The binder covered a largely hydrophobic surface on an HTH LytTR-type domain-containing protein from Bacillaceae, running from the edges of its N-terminal strands, across a helix, to a further group of strands.

Target sequence: MELKIEYDHSLPANLTILRTKTHHEFVDKINHLFENPYPSNIIIAHNGSSFSPIDLKQVYYFFTESKAVYVKSEFGKQKITERLYEIESHLPNYFVRISRFEIVNLQWVQRFEYTFGGRITLHLKDKEQLYTTRSHTKKIKEILFRK

Starting design, a 94-residue minibinder: SNLKITVIAGTPKGILLGIVLAIAIMVMVRFEEEGEDEKELWVKLYIIRLIAKGVAKLKDEKKLKYLEKEAEKVAKTQDLESLEELLKKVEEAQ

Predicted starting complex, target first:
């Protein structure tokens, strides 16, 4: 693979041309790289300057802490770049928003407990407990009773 | 691979963005030709997207020309470590 650079000061400032001698189908597909910010079956986590993929099946939940978003998985707590609302729209249907601060993987919930005030306690397989807010409990009930 | 890409632009920013896009194409062609791990491909493309967004915000031509030379080095290898280093340099240039 070879790269050549040509300055052409006659071009408009906002124009860049990529020229190839051989047409490759990926040249035509470059725009799709910027259309989908989220992978369908993975989430990208980071630790400082390093990035790593996490299979969504290994994720327990996402949460907001100190204005940053984190993923909790089999690999512990890791930071993600996206906001909760950004990832919510692209997650599989077994992920449910349970509050302003948390999105849970229902496949990692061991049981549900109905608690005082119409809220639900989610008992995770790692023995953690998460709590719904009243405003988010409706969606969880719909999933539970749609069986 | 016989892939050869010429980047043509009138400004340092146009050249740098062109090199970043060329690296994305090279990464995808290498994946198809060498059968690399799809998760590694996805991580590389994610980093390249972040680099492009960062470069789009830069206005300082001296910083853009410095980053152009760093991006040319990445175009030779297209490896994950080189991409991560370039992203860090783009972020430091903000």
């Amino acid at each position: 693979m070879e790269l050549k650079i040509e300055y052409d000061h006659s071009l408009p400032a906002n124009l860049t041309i990529l020229r190839t001698k051989t047409h490759h189908e990926f040249v035509d597909k470059i725009n799709h790289l910027f259309e989908n910010p989220y992978p369908s079956n993975i989430i990208i986590a980071h630790n400082g300057s390093s990035f790593s993929p996490i299979d969504l099946k290994q994720v327990y939940y996402f949460f907001t802490e100190s204005k940053a978003v984190y993923v909790k998985s089999e690999f512990g707590k890791q930071k993600i770049t996206e906001r909760l609302y950004e990832i919510e729209s692209h997650l599989p249907n077994y992920f449910v928003r349970i509050s302003r601060f948390e999105i849970v993987n229902l496949q990692w919930v061991q049981r549900f407990e109905y608690t005082f005030g119409g809220r639900i306690t989610l008992h995770l397989k790692d023995k953690e407990q998460l709590y719904t807010t009243r405003s988010h409990t409706k969606k969880i009930k719909e999933i539970l009773f749609r069986k | 691979s016989n892939l050869k890409i010429t980047v043509i632009a009138g400004t340092p920013k146009g050249i740098l963005l062109g090199i970043v896009l060329a690296i994305a194409i090279m990464v995808m062609v290498r994946f198809e030709e060498e059968g690399e791990d799809e998760k590694e491909l996805w991580v590389k493309l994610y980093i390249i997207r972040l680099i492009a967004k960062g470069v789009a915000k830069l206005k300082d031509e001296k910083k853009l020309k410095y980053l152009e030379k760093e991006a040319e080095k990445v175009a030779k290898t297209q490896d994950l470590e080189s991409l991560e280093e370039l992203l860090k340099k783009v972020e430091e240039a903000q």

The binder's strand paired with the target's backbone along Glu2 to Asp8 on one side and at Ile17 and Arg19 on the other. Its first helix lay against target Phe26, Ile30 and Phe34, and its second reached target Ile42, Phe51 and Pro53. All structures and outcomes here were computed, not measured. Mutations always refer to the binder.

## Variant 1: V7E+I15F

With V7E+I15F, binding was expected to fall far below that of the starting design, which remained the current lead. Binder Val7 had formed backbone hydrogen bonds with target Lys4 and Glu6, but glutamate kept no stable contact. Binder Ile15 had rested on target Ile5 and Tyr7, whereas phenylalanine only grazed Ile5. The binder shifted and lost its pairing with target Glu2 too. Either mutation could have unsettled the strand.

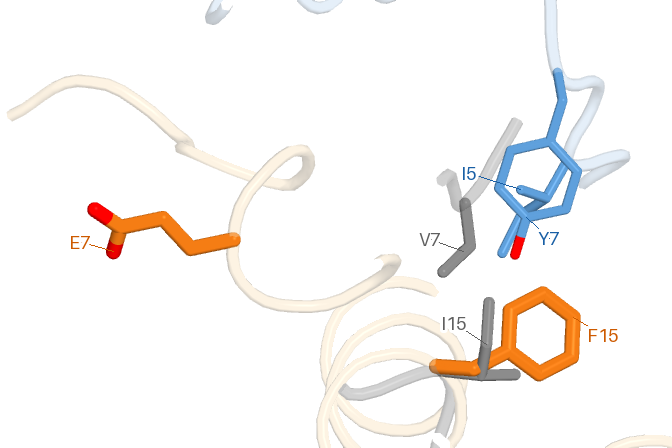
V7E+I15F near target Ile5 and Tyr7, with the old binder laid onto the new pose, old side chains gray, new ones orange and target residues blue. In every panel, a dashed line is a polar contact in that particular model; the discussion ignores those that don't recur across predictions.

## Variant 2: I47W

As far as predicted binding went, I47W was detrimental. Binder Ile47 had lain against target Phe51, while tryptophan found no lasting partner. The large indole probably did not fit the space that isoleucine had filled.

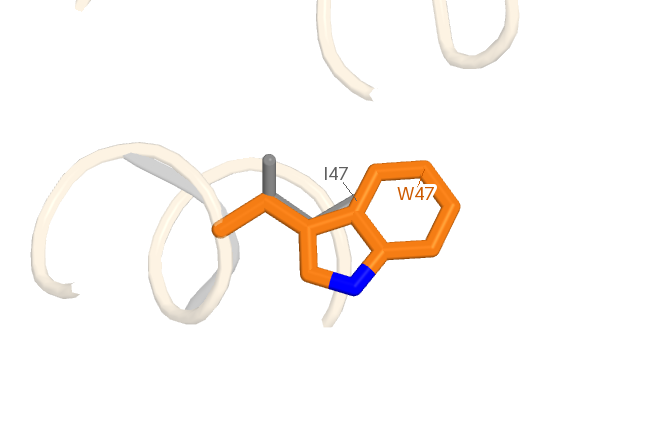
I47W, with the old binder laid onto the new pose and no target residue close enough to draw.

## Variant 3: M26A+M28L

Consider M26A+M28L, which left predicted binding about level and was not kept. At binder position 26, alanine retained target Met1 but lost Leu3. At position 28, leucine retained target Phe26 and Leu33 and added Ile30. The loss and gain may have offset each other.

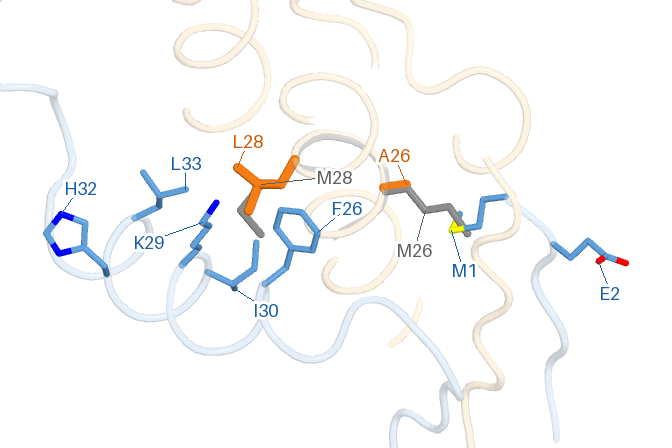
M26A+M28L near target Met1, Phe26, Ile30 and Leu33.

## Variant 4: L21K

Once L21K was made, binding was expected to increase, and this variant became the current lead. Like leucine, binder Lys21 lay against target Ile30 and Phe34. Lysine's long hydrocarbon stem can cover a hydrophobic surface while its charged tip reaches polar surroundings. The binder's strand also gained packing with target Leu18 and Arg19, though the unchanged partners at position 21 did not explain the improvement.

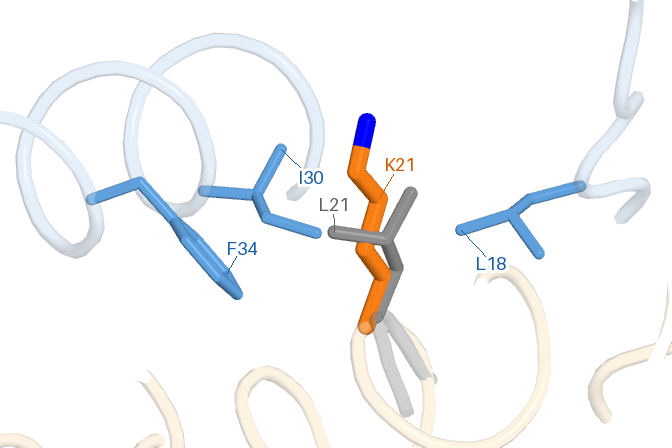
L21K beside target Leu18, Ile30 and Phe34.

## Variant 5: R30K

For modelled binding, R30K was neutral, and the current lead stood. Binder Arg30 had leaned on target Met1, which lysine only brushed. That contact at the target's chain end apparently contributed little.

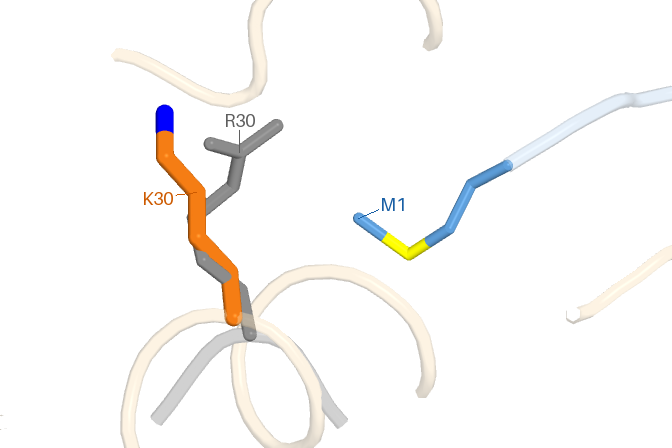
R30K beside target Met1.

## Variant 6: A24Q

Next came A24Q, which hurt predicted binding. Binder Ala24 had sat against target Phe34, but glutamine held no steady contact, and binder Lys21 lost target Ile30. A small nonpolar group seemed to suit this spot better than a longer, polar amide.

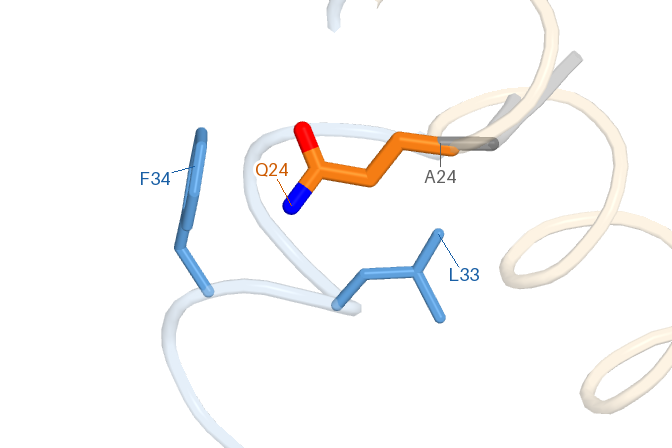
A24Q near target Leu33 and Phe34.

## Variant 7: I25F

With I25F, binding was expected to decrease relative to the current lead. Phenylalanine preserved the contacts of binder Ile25 with target Phe26 and Ile30 and added Thr20 and His23. However, the binder's strand lost packing with target Leu18 and Arg19, suggesting that making room for the ring disturbed its neighbours.

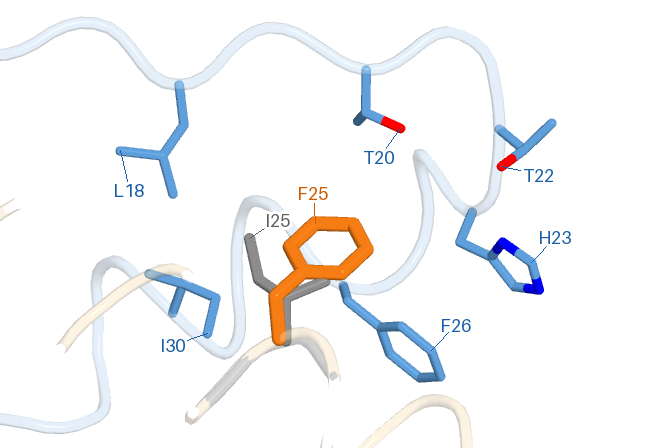
I25F among target Leu18, Thr20, His23, Phe26 and Ile30.

## Variant 8: K21G+M26A

In terms of computed binding, K21G+M26A was detrimental. Binder Gly21 only skimmed target Ile30 and Phe34, which lysine had covered, and binder Ala26 again lost target Leu3. Both mutations removed packing surface, and glycine also tends to destabilize helices. M26A had been tolerated alongside M28L, which hinted at glycine as the larger problem without isolating it.

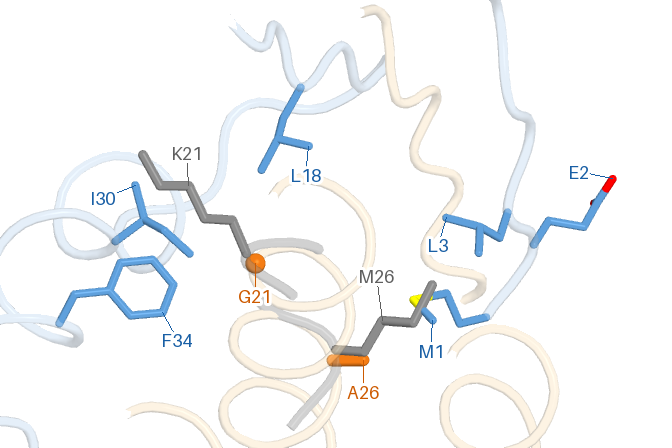
K21G+M26A near target Met1, Leu3, Leu18, Ile30 and Phe34.

## Variant 9: W42V

Take W42V, which helped predicted binding and joined L21K in the current lead. Binder Trp42 had contacted target Tyr38, Pro39 and Ile42; valine exchanged Pro39 for Ile44. Binder Glu38 and Lys39 now reached target Ile42, and binder Leu41 met target Tyr38. The smaller side chain plausibly let the second helix settle closer, outweighing a lost hydrogen bond between binder Tyr46 and target Glu82.

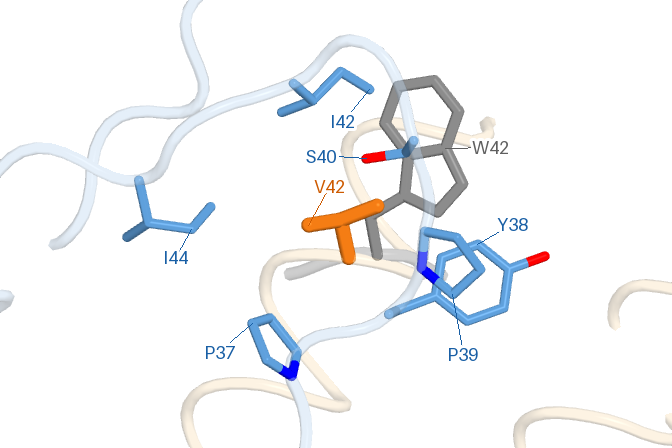
W42V among target Tyr38, Pro39, Ile42 and Ile44.

## Variant 10: G10A+E32K

With G10A+E32K, binding was expected to stay about level, and the pair was not carried forward. Binder Ala10 preserved the backbone hydrogen bond to target His9 and added packing with His9 and Leu11. Binder Lys32 rested on target Phe26, as glutamate had. The extra loop contact brought no evident net benefit.

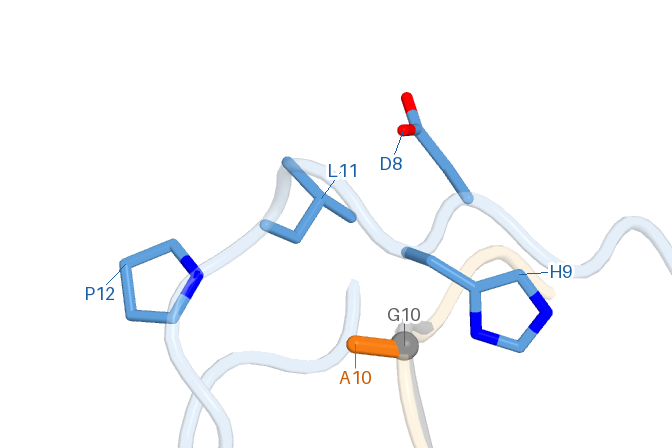
G10A near target Asp8, His9, Leu11 and Pro12.

## Variant 11: G10A+E84K

As far as predicted binding went, G10A+E84K was beneficial, and both mutations entered the current lead. Binder Ala10 again met target His9 and Leu11. In the binder's fourth helix, Glu84 had scarcely reached target Phe51, whereas lysine lay against it. Its longer hydrocarbon stem may have suited the aromatic ring, although this variant alone could not divide the credit.

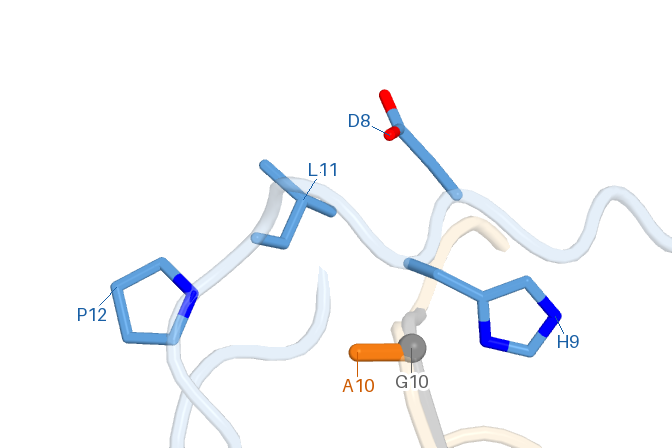
G10A beside target Asp8, His9, Leu11 and Pro12.

## Variant 12: E32R

Now consider E32R, which made little difference to predicted binding and was not kept. Binder Glu32 had sat near the like charge of target Glu25. Arginine formed a salt bridge there and still touched target Phe26. Water may have screened these charges enough that the better pairing counted for little.

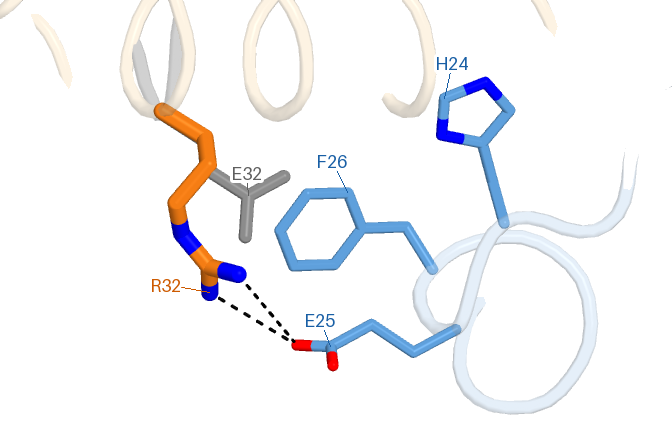
E32R near target His24, Glu25 and Phe26.

## Variant 13: L45A+R49K

Once L45A+R49K was introduced, binding was expected to drop sharply. Binder Leu45 had covered target Tyr38, while alanine touched target Leu33 instead. At binder position 49, lysine retained arginine's contact with target Phe34, but binder Val20 lost that ring. Shortening both side chains may have loosened the packing around the end of the target's helix; their separate effects remained unknown.

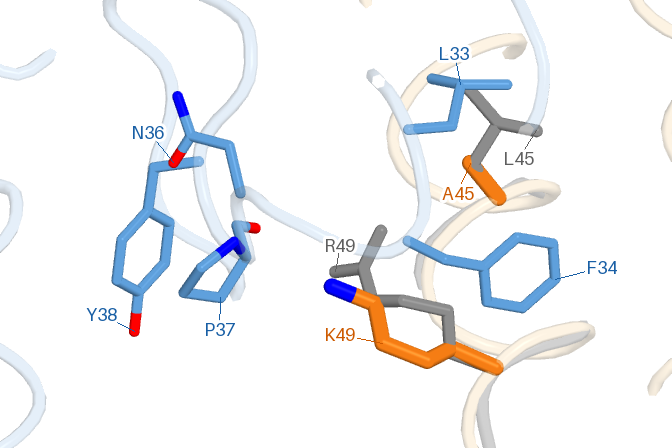
L45A+R49K near target Leu33, Phe34, Asn36, Pro37 and Tyr38.

## Variant 14: V43F

For modelled binding, V43F was strongly detrimental. Binder Val43 had fitted against target Pro53, but phenylalanine met target Phe51 instead. Binder Tyr46 lost its hydrogen bond to target His46, and binder Glu38 lost target Ile42. The bulky ring probably kept the second helix from seating closely.

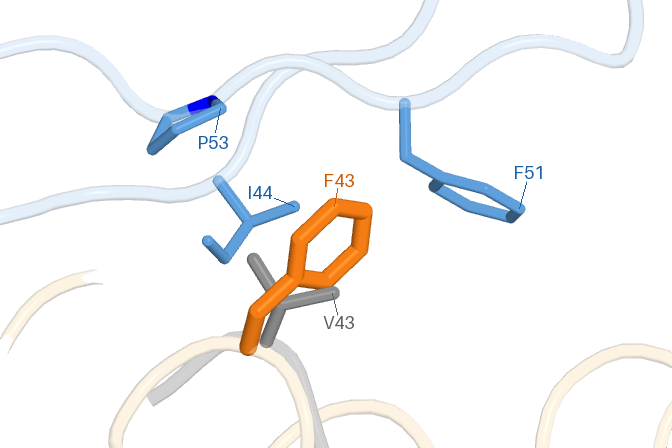
V43F among target Ile44, Phe51 and Pro53.

## Variant 15: M28I

Turn to M28I, which weakened predicted binding. Binder Met28 had spanned target Phe26 and Leu33. Isoleucine kept Leu33 and gained target Lys29 and Ile30, but gave up Phe26. Leucine had preserved that contact in the neutral M26A+M28L variant, so reaching the ring may have mattered more than hydrophobicity alone.

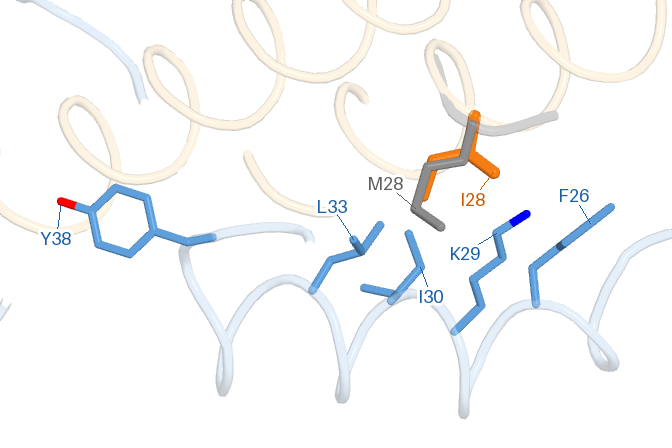
M28I near target Phe26, Lys29, Ile30 and Leu33.

## Variant 16: V29L

With V29L, binding was expected to roughly match the current lead, which stayed in place. Binder Val29 had touched target Met1, His24 and Phe26, and leucine lost only Met1. As with R30K, side-chain contact with the target's first residue appeared dispensable.

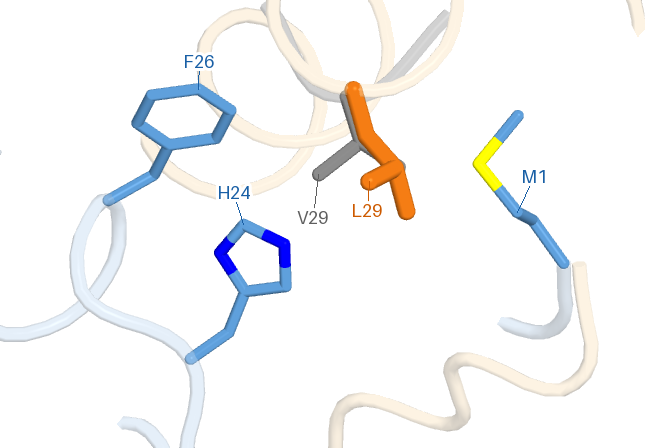
V29L near target Met1, His24 and Phe26.

## Variant 17: L50R

In terms of computed binding, L50R was detrimental. Binder Leu50 had only grazed target His46 and Phe51, while arginine packed more fully against Phe51. The contacts did not explain the decline, though placing a charge by this hydrophobic patch may have been costly.

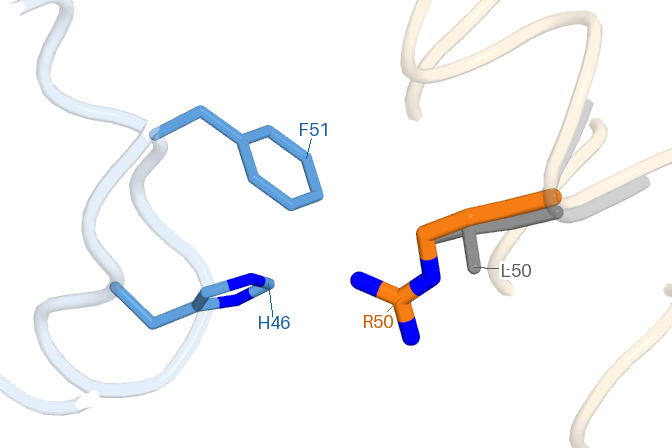
L50R beside target His46 and Phe51.

## Variant 18: A10G

Consider the reversion A10G, which left predicted binding about the same, so the current lead retained alanine. Binder Gly10 gave up packing with target His9 and Leu11, kept the hydrogen bond to His9 and added a backbone hydrogen bond with target Asp8. Since Lys84 was still present in the binder, this pointed to E84K as the likely source of the gain from G10A+E84K.

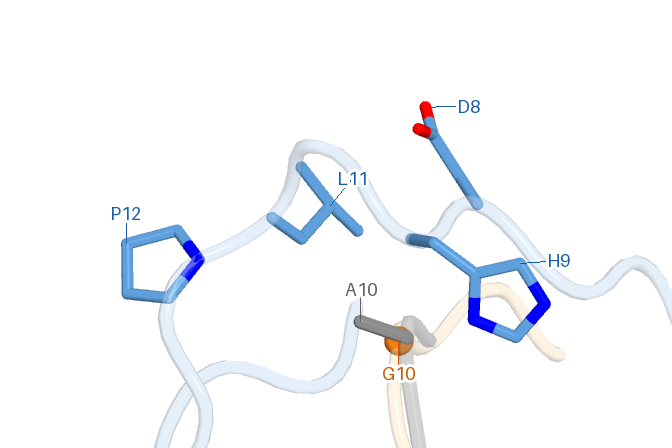
A10G near target Asp8, His9, Leu11 and Pro12.

The best design overall was variant 11, carrying G10A+L21K+W42V+E84K. Its predicted binding was far better than at the start, and its interface was modelled with confidence.

Final sequence: SNLKITVIAATPKGILLGIVKAIAIMVMVRFEEEGEDEKELVVKLYIIRLIAKGVAKLKDEKKLKYLEKEAEKVAKTQDLESLKELLKKVEEAQ

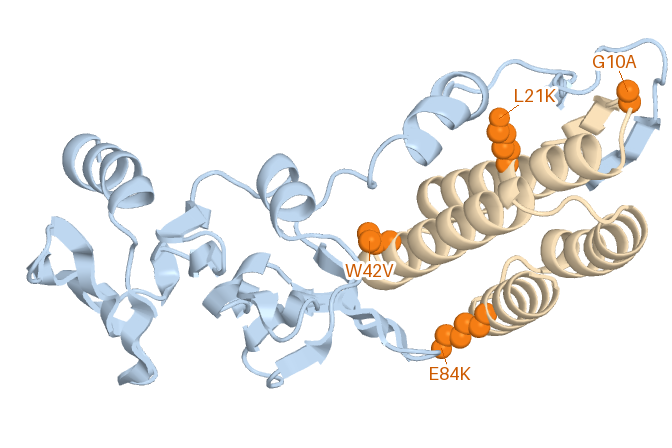
The final complex, with the target pale blue, the binder pale orange and side chains that differ from the start as orange spheres.

Against this target, the predictions favored a binder strand, around positions 5 to 9, paired with the target's backbone on both edges. Binder Val7 belonged to that strand and Ile15 covered target Ile5 and Tyr7; introducing charge and bulk there together was very costly.

On the binder's first helix, they favored a small Ala24, an aliphatic Ile25 and a side chain at 28 able to reach target Phe26. Lysine suited position 21, where in the final model it covered target Ile30 and Phe34 and hydrogen-bonded to Asn31. On the second helix, they favored compact valines at 42 and 43 against target Ile42, Ile44 and Pro53, with binder Leu45 and Arg49 retained by target Tyr38 and Phe34. Binder Tyr46, Ile47, Lys84 and Leu87 supplied nonpolar surface around target Phe51.

Binder positions 10, 29, 30 and 32 tolerated the changes tried. The predictions disfavored large aromatic rings at 25, 42, 43 and 47, glutamine at 24, arginine at 50, and paired shortening at 21 and 26 or at 45 and 49. Overall, they favored side chains that fitted closely without displacing their neighbours.